Researcher: The target is a GrpB domain protein: MPIQVVEYDPAWPEYFASLSAELATVLAGLPVRIEHVGSTSVPGLWAKPVLDVDIVTAPAHVPAVIAALAAAGYTHRGNLGIPGREAIASPSDVWHAAKHGGLKRNIYVCADGCLALRNHLAVRDVLREREDVREEYAATKRRLGEQTDDINVYVEGKSEVLGRILEAGGISAAERESVKDVNRASEPTGA

The starting binder is a nanobody, numbered sequentially along its chain: QVQLVESGGGLVQAGDSLRLACAASGITDKIEVMGWFRQAPGKEREYIARISLDIDLTYYADSVKGRYTISRDNAKNTAYLQMNSLKPEDTANYYCAAVELVPNSFSVILKNYWGQGTQVTVSS

The two are predicted to dock like this:
């Protein structure tokens, strides 16, 4: 199916706030922070309408966070080949979908300091600060979305632009190569 | 910051009811969640009930579901736990808890607060 890139929706931060309140209820008592990441966290950026959320906690608390999510009906899917980042499937009932504008929700539990988290934050922060990079990234995504229906090709094609973004955000060359290797070897579902 | 004070504990007989109250004071305008933990002697702390203030979401542990009801009085910044059909195994120290959402741009920190606890003892 075609990859849909749409204009920034100012309701996206409100959907993040709503999901944060839900997660705060599930994770009450645990020392976490919740980060809005990915393209929908960048005002003005054309994006796939996907709510990307990182639940960040100290490495020692990751199992407790996963257990609390599981008790509330979330599903732990594992790290899917990305160290320090644990994928979480949200409950799929109609009420939850309506609360988030029908956006797909990519939820991750991240050990604080892990490379995946640092990459997510670096990309977000660079894209928010640098209009030139933001416009290049948006144009690349739009071009790839028009040229391919294969999500793996779409993700791989973004890797070069992502590398430039990570460099601008201070991620080392060795760490950038590690991100490219994971993206080539894994089956990621879009960012 | 935020202080939480529990009240309403005591000694009751099995089958009785009790109502616990937790009053929140200080800078409370960012409190999103209020709830209750309990800890019996020699056991781990158990999160038994919580209520979100913005999205009207409640959660109960299976051990108390159907017997306990959490509610809140927004005007008094107070959460209540109505405990019905009490059993000797409900004997524990009951702690109020709250979660403040501390936003920072596109992130939210969950800041937790704890009360000092109030004892509930259920005799057979």
């Amino acid at each position: 199916m075609p990859i849909q890139v749409v204009e920034y929706d100012p309701a996206w931060p409100e959907y993040f706030a709503s999901l944060s309140a839900e997660l705060a209820t599930v994770l009450a008592g645990l020392p976490v922070r919740i980060e809005h990441v990915g393209s929908t966290s960048v005002p003005g950026l054309w994006a796939k309408p996907v709510l990307d959320v990182d639940i960040v906690t100290a490495p020692a608390h990751v199992p407790a966070v996963i257990a609390a999510l599981a008790a509330a009906g979330y599903t732990h899917r594992g790290n899917l080949g990305i160290p320090g980042r644990e994928a979480i499937a949200s409950p799929s009932d109609v009420w939850h979908a309506a609360k988030h504008g029908g956006l797909k929700r990519n939820i991750y539990v991240c050990a604080d300091g892990c490379l995946a988290l640092r990459n997510h934050l670096a990309v977000r922060d660079v894209l928010r600060e640098r209009e030139d990079v933001r416009e290049e990234y948006a144009a690349t995504k739009r071009r790839l979305g028009e040229q391919t229906d294969d999500i793996n090709v779409y993700v791989e094609g973004k890797s070069e632009v992502l590398g430039r973004i990570l460099e601008a955000g201070g991620i080392s060359a060795a760490e950038r190569e590690s991100v490219k290797d994971v993206n080539r070897a894994s089956e990621p579902t879009g960012a | 910051q935020v202080q939480l004070v529990e009240s309403g504990g005591g000694l009751v007989q099995a089958g009785d009811s009790l109502r616990l109250a937790c009053a929140a004071s200080g800078i409370t305008d960012k409190i999103e969640v209020m709830g209750w933990f309990r800890q019996a002697p020699g056991k781990e702390r158990e999160y038994i009930a919580r209520i979100s203030l913005d999205i009207d979401l409640t959660y109960y542990a299976d051990s108390v579901k159907g017997r306990y009801t959490i509610s809140r009085d927004n005007a008094k910044n107070t959460a209540y736990l109505q405990m019905n059909s009490l059993k000797p195994e409900d004997t524990a120290n009951y702690y109020c808890a709250a979660v403040e959402l501390v936003p920072n741009s596109f992130s939210v920190i969950l800041k937790n607060y704890w009360g000092q606890g109030t004892q509930v003892t259920v005799s057979s």

Modeller: Nothing here is measured; every structure and every effect on binding is a computed prediction.

Researcher: Would Phe106Lys with Ser107Thr, in the binder's CDR3, change how it binds the target?

Modeller: Yes, it is predicted to bind far more weakly. Phe106 rests against the target's Ser41, Pro43 and Arg128, and Ser107 against target Glu35. The variant has no reliable pose, so neither replacement can be singled out. The starting design stays.

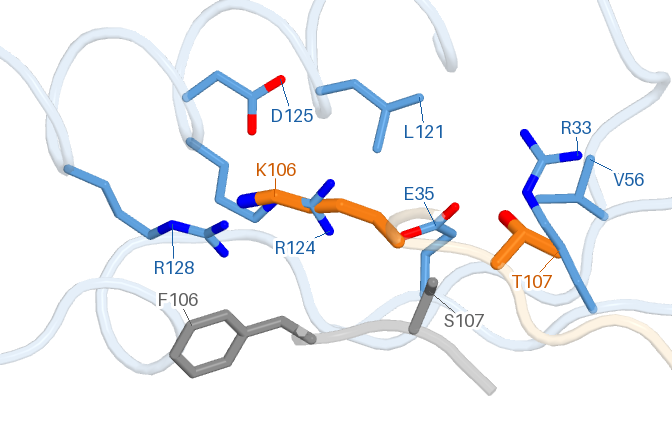
Phe106Lys and Ser107Thr overlaid on the earlier pose, with old side chains gray, new ones orange and target residues, including Glu35 and Arg128, blue. These views use one predicted model apiece and draw its polar contacts as dashes; the discussion ignores those that don't recur across predictions.

Researcher: If built, would Leu101Phe, also in CDR3, beat the starting design?

Modeller: Probably not; it is predicted to fall far short. Leu101 touches Ala21 on a target helix. An aromatic ring may be too bulky there, though the variant cannot be placed with confidence.

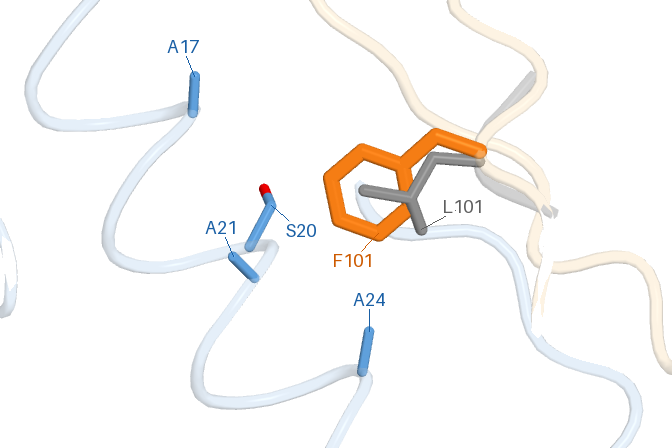
Leu101Phe near target Ser20, Ala21 and Ala24.

Researcher: How do you rate Leu57Phe with Tyr59Leu, in CDR2?

Modeller: Beneficial, by prediction. Leu57 touches only target Thr25, whereas Phe57 spans the target's Glu22, Thr25 and Val26. Tyr59 has no lasting contact, but Leu59 meets target Thr25, Val26 and Ala72. Binder Arg50 gains contact with target Ala28 but loses its hydrogen bond to Thr25, and binder Glu32 and Tyr47 lose contacts. Broader nonpolar coverage of the helix plausibly outweighs those losses. Both replacements carry forward into the best design so far.

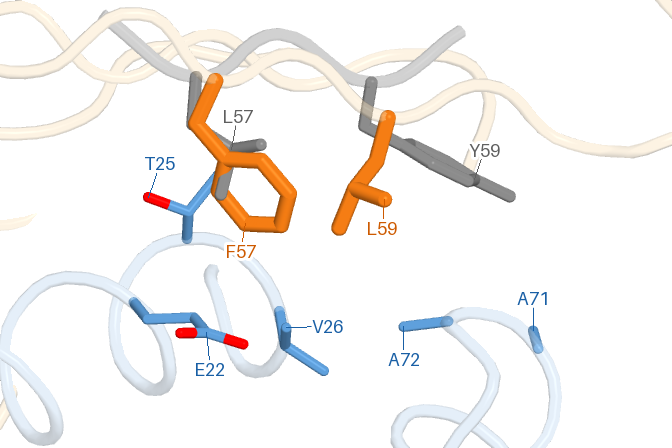
Leu57Phe and Tyr59Leu near target Glu22, Thr25, Val26 and Ala72.

Researcher: Does Phe106Lys with Ile109Gly, in CDR3, improve binding?

Modeller: No, the prediction is a large regression. Lys106 forms a salt bridge with target Asp125, but Phe106's backbone hydrogen bond to target His36 disappears. Binder position 109 only grazes target Val32 and Arg33 either way. Glycine may loosen the loop, but the two effects cannot be separated.

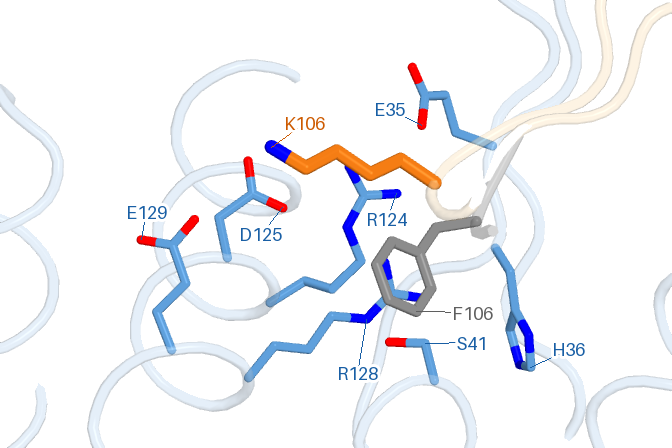
Phe106Lys near target His36, Arg124 and Asp125.

Researcher: Is Arg50His, in CDR2, a gain or a loss?

Modeller: A large predicted loss. Arg50 lies against the target's Thr25, Val26 and Ala28 and hydrogen-bonds to the Val26 backbone. His50 keeps only the Thr25 contact, and binder Phe57 and Leu59 also lose contacts. Histidine is probably too short to reach that backbone.

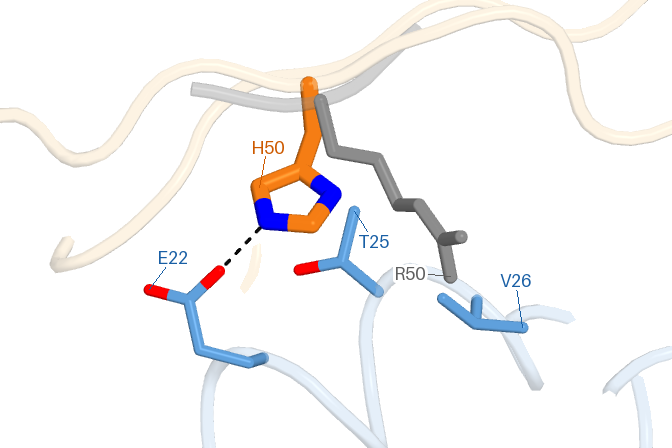
Arg50His near target Thr25 and Val26, with the old binder overlaid on the new pose.

Researcher: Would Ser52Pro with Leu59Val, in CDR2, bind differently from the best design so far?

Modeller: Yes, much more weakly in the prediction, with no dependable pose. Ser52 only brushes target Thr25, but proline could distort the loop. The shorter valine might also miss target Val26 and Ala72, which Leu59 reaches.

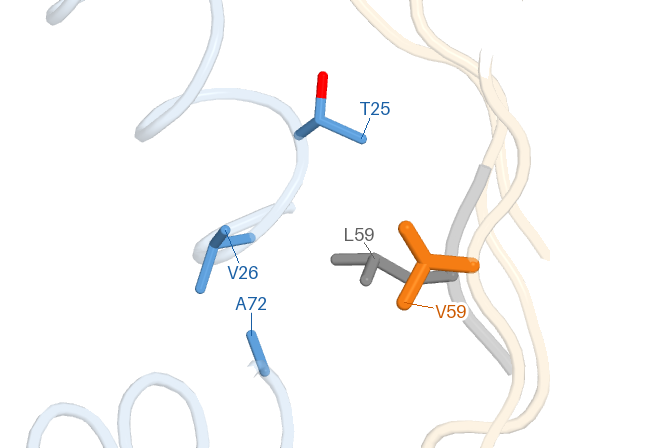
Leu59Val overlaid on the earlier pose, near target Thr25, Val26 and Ala72.

Researcher: Assuming Asn112Ile, in CDR3, were built, would it beat the best design so far?

Modeller: Probably not; it is expected to trail badly. Asn112 hydrogen-bonds to the backbone of Gly29 and Leu30 in a target loop. Isoleucine's side chain cannot make such bonds, which may explain why no clear pose emerges.

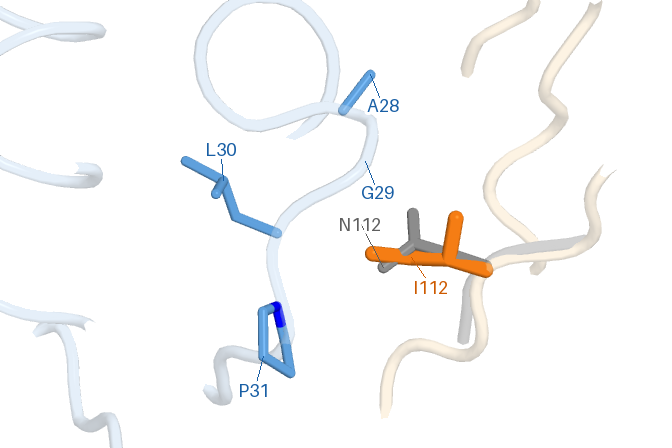
Asn112Ile overlaid on the earlier pose, near target Gly29 and Leu30.

Researcher: Rate Ser52Leu in CDR2 together with Phe106Val in CDR3.

Modeller: Very harmful to predicted binding. Leucine adds bulk where Ser52 skims target Thr25, and valine removes the ring lying against target Arg124 and Arg128. The variant's placement is uncertain, and either replacement could be responsible.

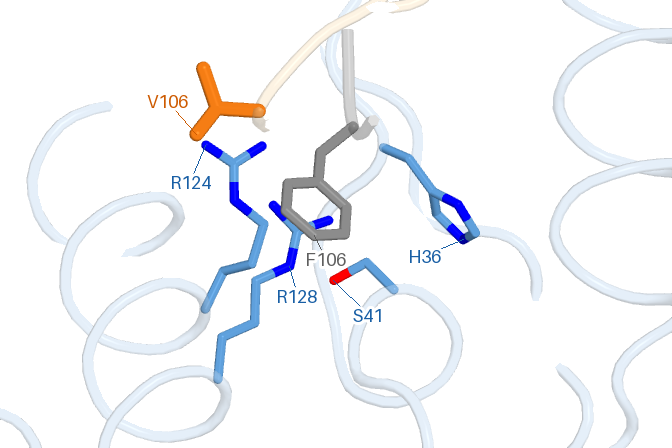
Phe106Val near target His36, Arg124 and Arg128.

Researcher: Is Phe106Arg with Leu110Ile, in CDR3, an improvement?

Modeller: No, computed binding drops steeply, and the pose is unresolved. Leu110 nestles among the target's Ala24, Leu27, Val32 and Ile34, pairing backbones with Val32. Isoleucine branches closer to the backbone and may fit poorly, while Arg106 could repel the target's nearby arginines.

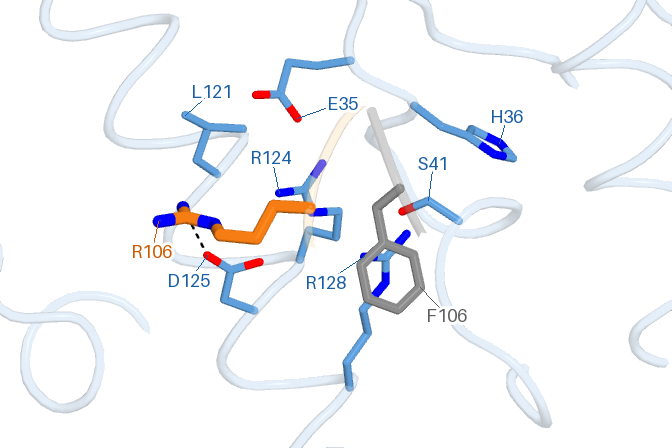
Phe106Arg near target Arg124, Asp125 and Arg128.

Researcher: In your view, is Ser107Tyr, in CDR3, a gain or a loss?

Modeller: Seemingly a heavy loss, as modelled. Ser107 sits against Glu35 on a target strand. Tyrosine may be too large for that spot, but there is no trustworthy pose to confirm it.

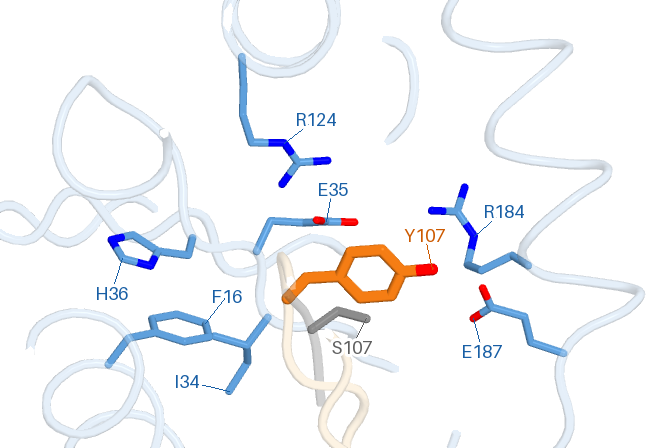
Ser107Tyr near target Ile34, Glu35 and His36.

Researcher: Would Phe106Glu alone change binding?

Modeller: Yes, it is predicted to become far weaker, with no settled pose. Phe106 leans on target Arg124 and Arg128, so an acid might look attractive. Losing the ring's broad surface, or bringing negative charge near target Asp125, may cost more than that attraction offers.

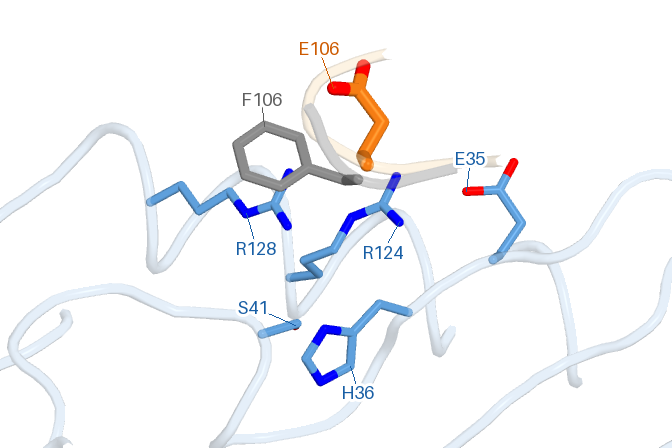
Phe106Glu near target His36, Arg124 and Arg128.

Researcher: If Val108Pro, in CDR3, were built, would it outdo the best design so far?

Modeller: Probably not; it is predicted to be far worse. Val108 touches target Phe16 and hydrogen-bonds backbone to backbone with target Ile34. Proline lacks the amide hydrogen and restricts the backbone, so it probably disrupts this strand pairing. No convincing pose remains.

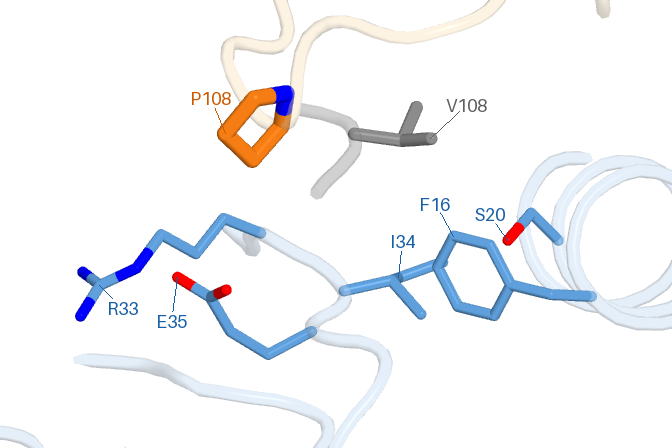
Val108Pro overlaid on the earlier pose, near target Phe16 and Ile34.

Researcher: How would you rate Arg50Leu in CDR2 with Val108Glu in CDR3?

Modeller: Strongly harmful, the prediction suggests. Leucine cannot reproduce Arg50's hydrogen bond to target Val26, and glutamate puts a charge where Val108 meets the target's nonpolar Phe16. Without a reliable pose, both explanations remain tentative.

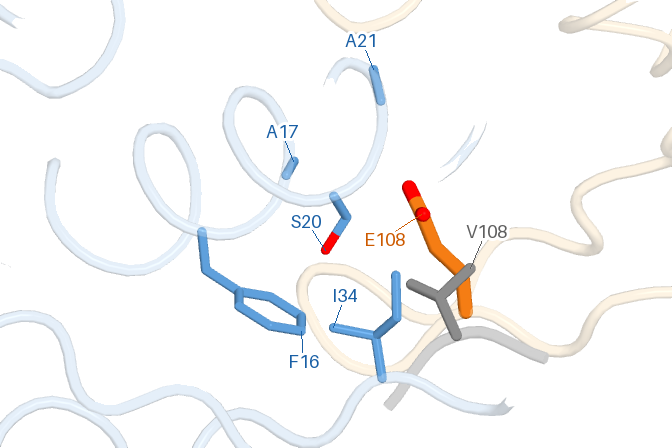
Val108Glu overlaid on the earlier pose, near target Phe16, Ser20 and Ile34.

Researcher: Does Asn112His improve binding?

Modeller: No, it is a large predicted regression. His112 touches target Gly29 and Leu30 and keeps the hydrogen bond to Gly29, but loses asparagine's bond to Leu30. Binder Arg50 also loses its packing against target Val26. Alongside the isoleucine trial, this suggests that the target loop prefers a compact amide.

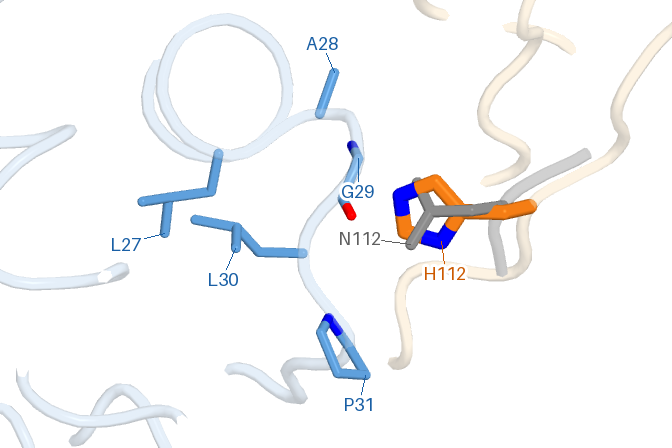
Asn112His near target Gly29, Leu30 and Pro31.

Researcher: Would you call Arg50Lys a gain or a loss?

Modeller: A predicted gain. Lys50 gives up arginine's packing against target Val26, but keeps the hydrogen bond to its backbone and the contacts with target Thr25 and Ala28. It adds a hydrogen bond to the Ala28 backbone. Its small charged tip may suit the carbonyls at the helix end better. This becomes the best design so far.

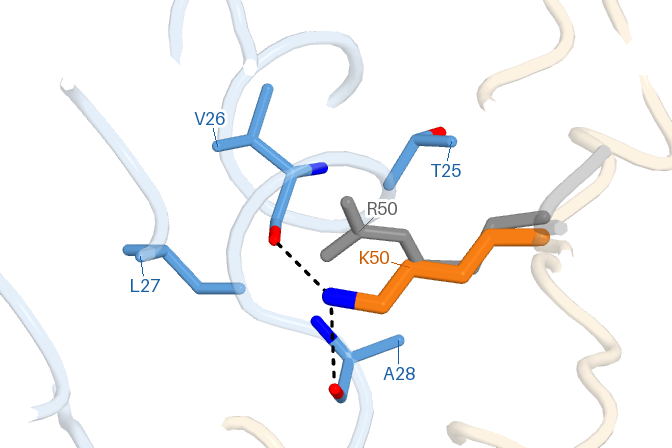
Arg50Lys near target Thr25, Val26 and Ala28.

Researcher: On this background, would Phe106Lys with Ser107Thr change binding?

Modeller: Yes, it is predicted to be stronger, and both replacements are kept. Where Phe106 touches target Pro43 and Arg128, Lys106 lies along target Arg124 and Arg128, despite their like charge, and forms a salt bridge with Asp125. Its backbone keeps the bond to target His36 and adds one to Arg124. Thr107 retains serine's contact with target Glu35, adding a hydrogen bond to it and a contact with Arg33. Binder Ser105 now bonds to target Arg128, and binder Val108 reaches target Ser20.

The same pair fares far worse on the starting design, so its effect seems to depend on the CDR2 replacements. The contacts do not explain how.

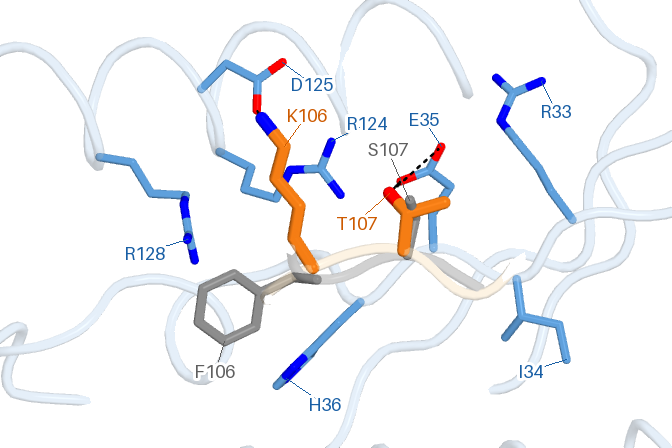
Phe106Lys and Ser107Thr near target Glu35, His36, Arg124, Asp125 and Arg128.

Researcher: Assuming Ile55Leu, in CDR2, were built, would it beat the best design so far?

Modeller: Probably not; they are predicted to be about even. Ile55 touches target Glu22, and Leu55 adds target Ala21 and Lys99, while binder Leu101 also picks up Ala21. These extra contacts bring no evident benefit, so Ile55 stays.

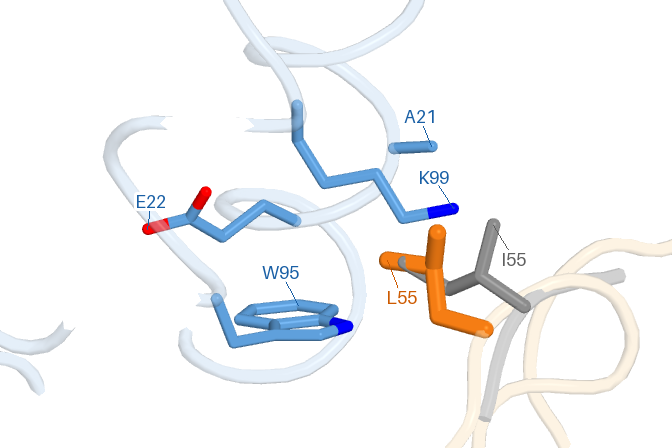
Ile55Leu near target Ala21, Glu22 and Lys99.

Researcher: Which design is best overall?

Modeller: The one carrying Arg50Lys, Leu57Phe, Tyr59Leu, Phe106Lys and Ser107Thr, predicted to bind far better than the start: QVQLVESGGGLVQAGDSLRLACAASGITDKIEVMGWFRQAPGKEREYIAKISLDIDFTLYADSVKGRYTISRDNAKNTAYLQMNSLKPEDTANYYCAAVELVPNSKTVILKNYWGQGTQVTVSS

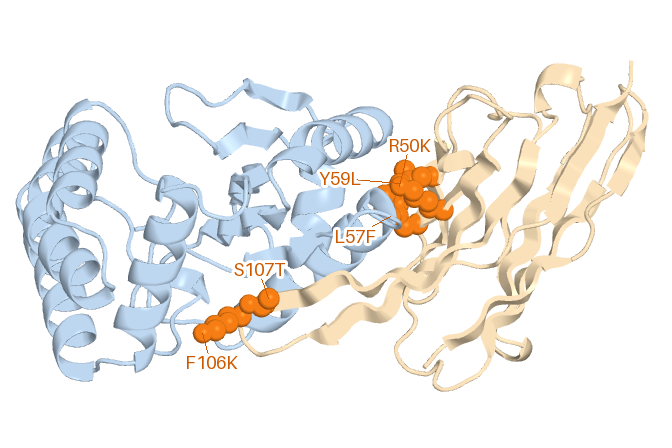
The final complex, with the target pale blue, the binder pale orange and the replaced side chains as orange spheres.

Researcher: What does this target want from a binder?

Modeller: The predictions favor covering the target helix around Thr25 and Val26 with nonpolar side chains, here Phe57 and Leu59 together. The target backbone just beyond suits a long, positively charged donor at binder position 50, preferably lysine, and asparagine at 112.

They also favor CDR3 backbone pairing with the target's His36, Ile34 and Val32 through binder positions 106, 108 and 110, with Val108 and Leu110 supplying nonpolar packing. Lys106 with Thr107 adds polar contacts, but helps only with the revised CDR2.

They disfavor proline at binder position 108, glutamate at 106, large rings at 101 or 107, and replacements at 50 or 112 that sacrifice hydrogen bonds to the target's backbone.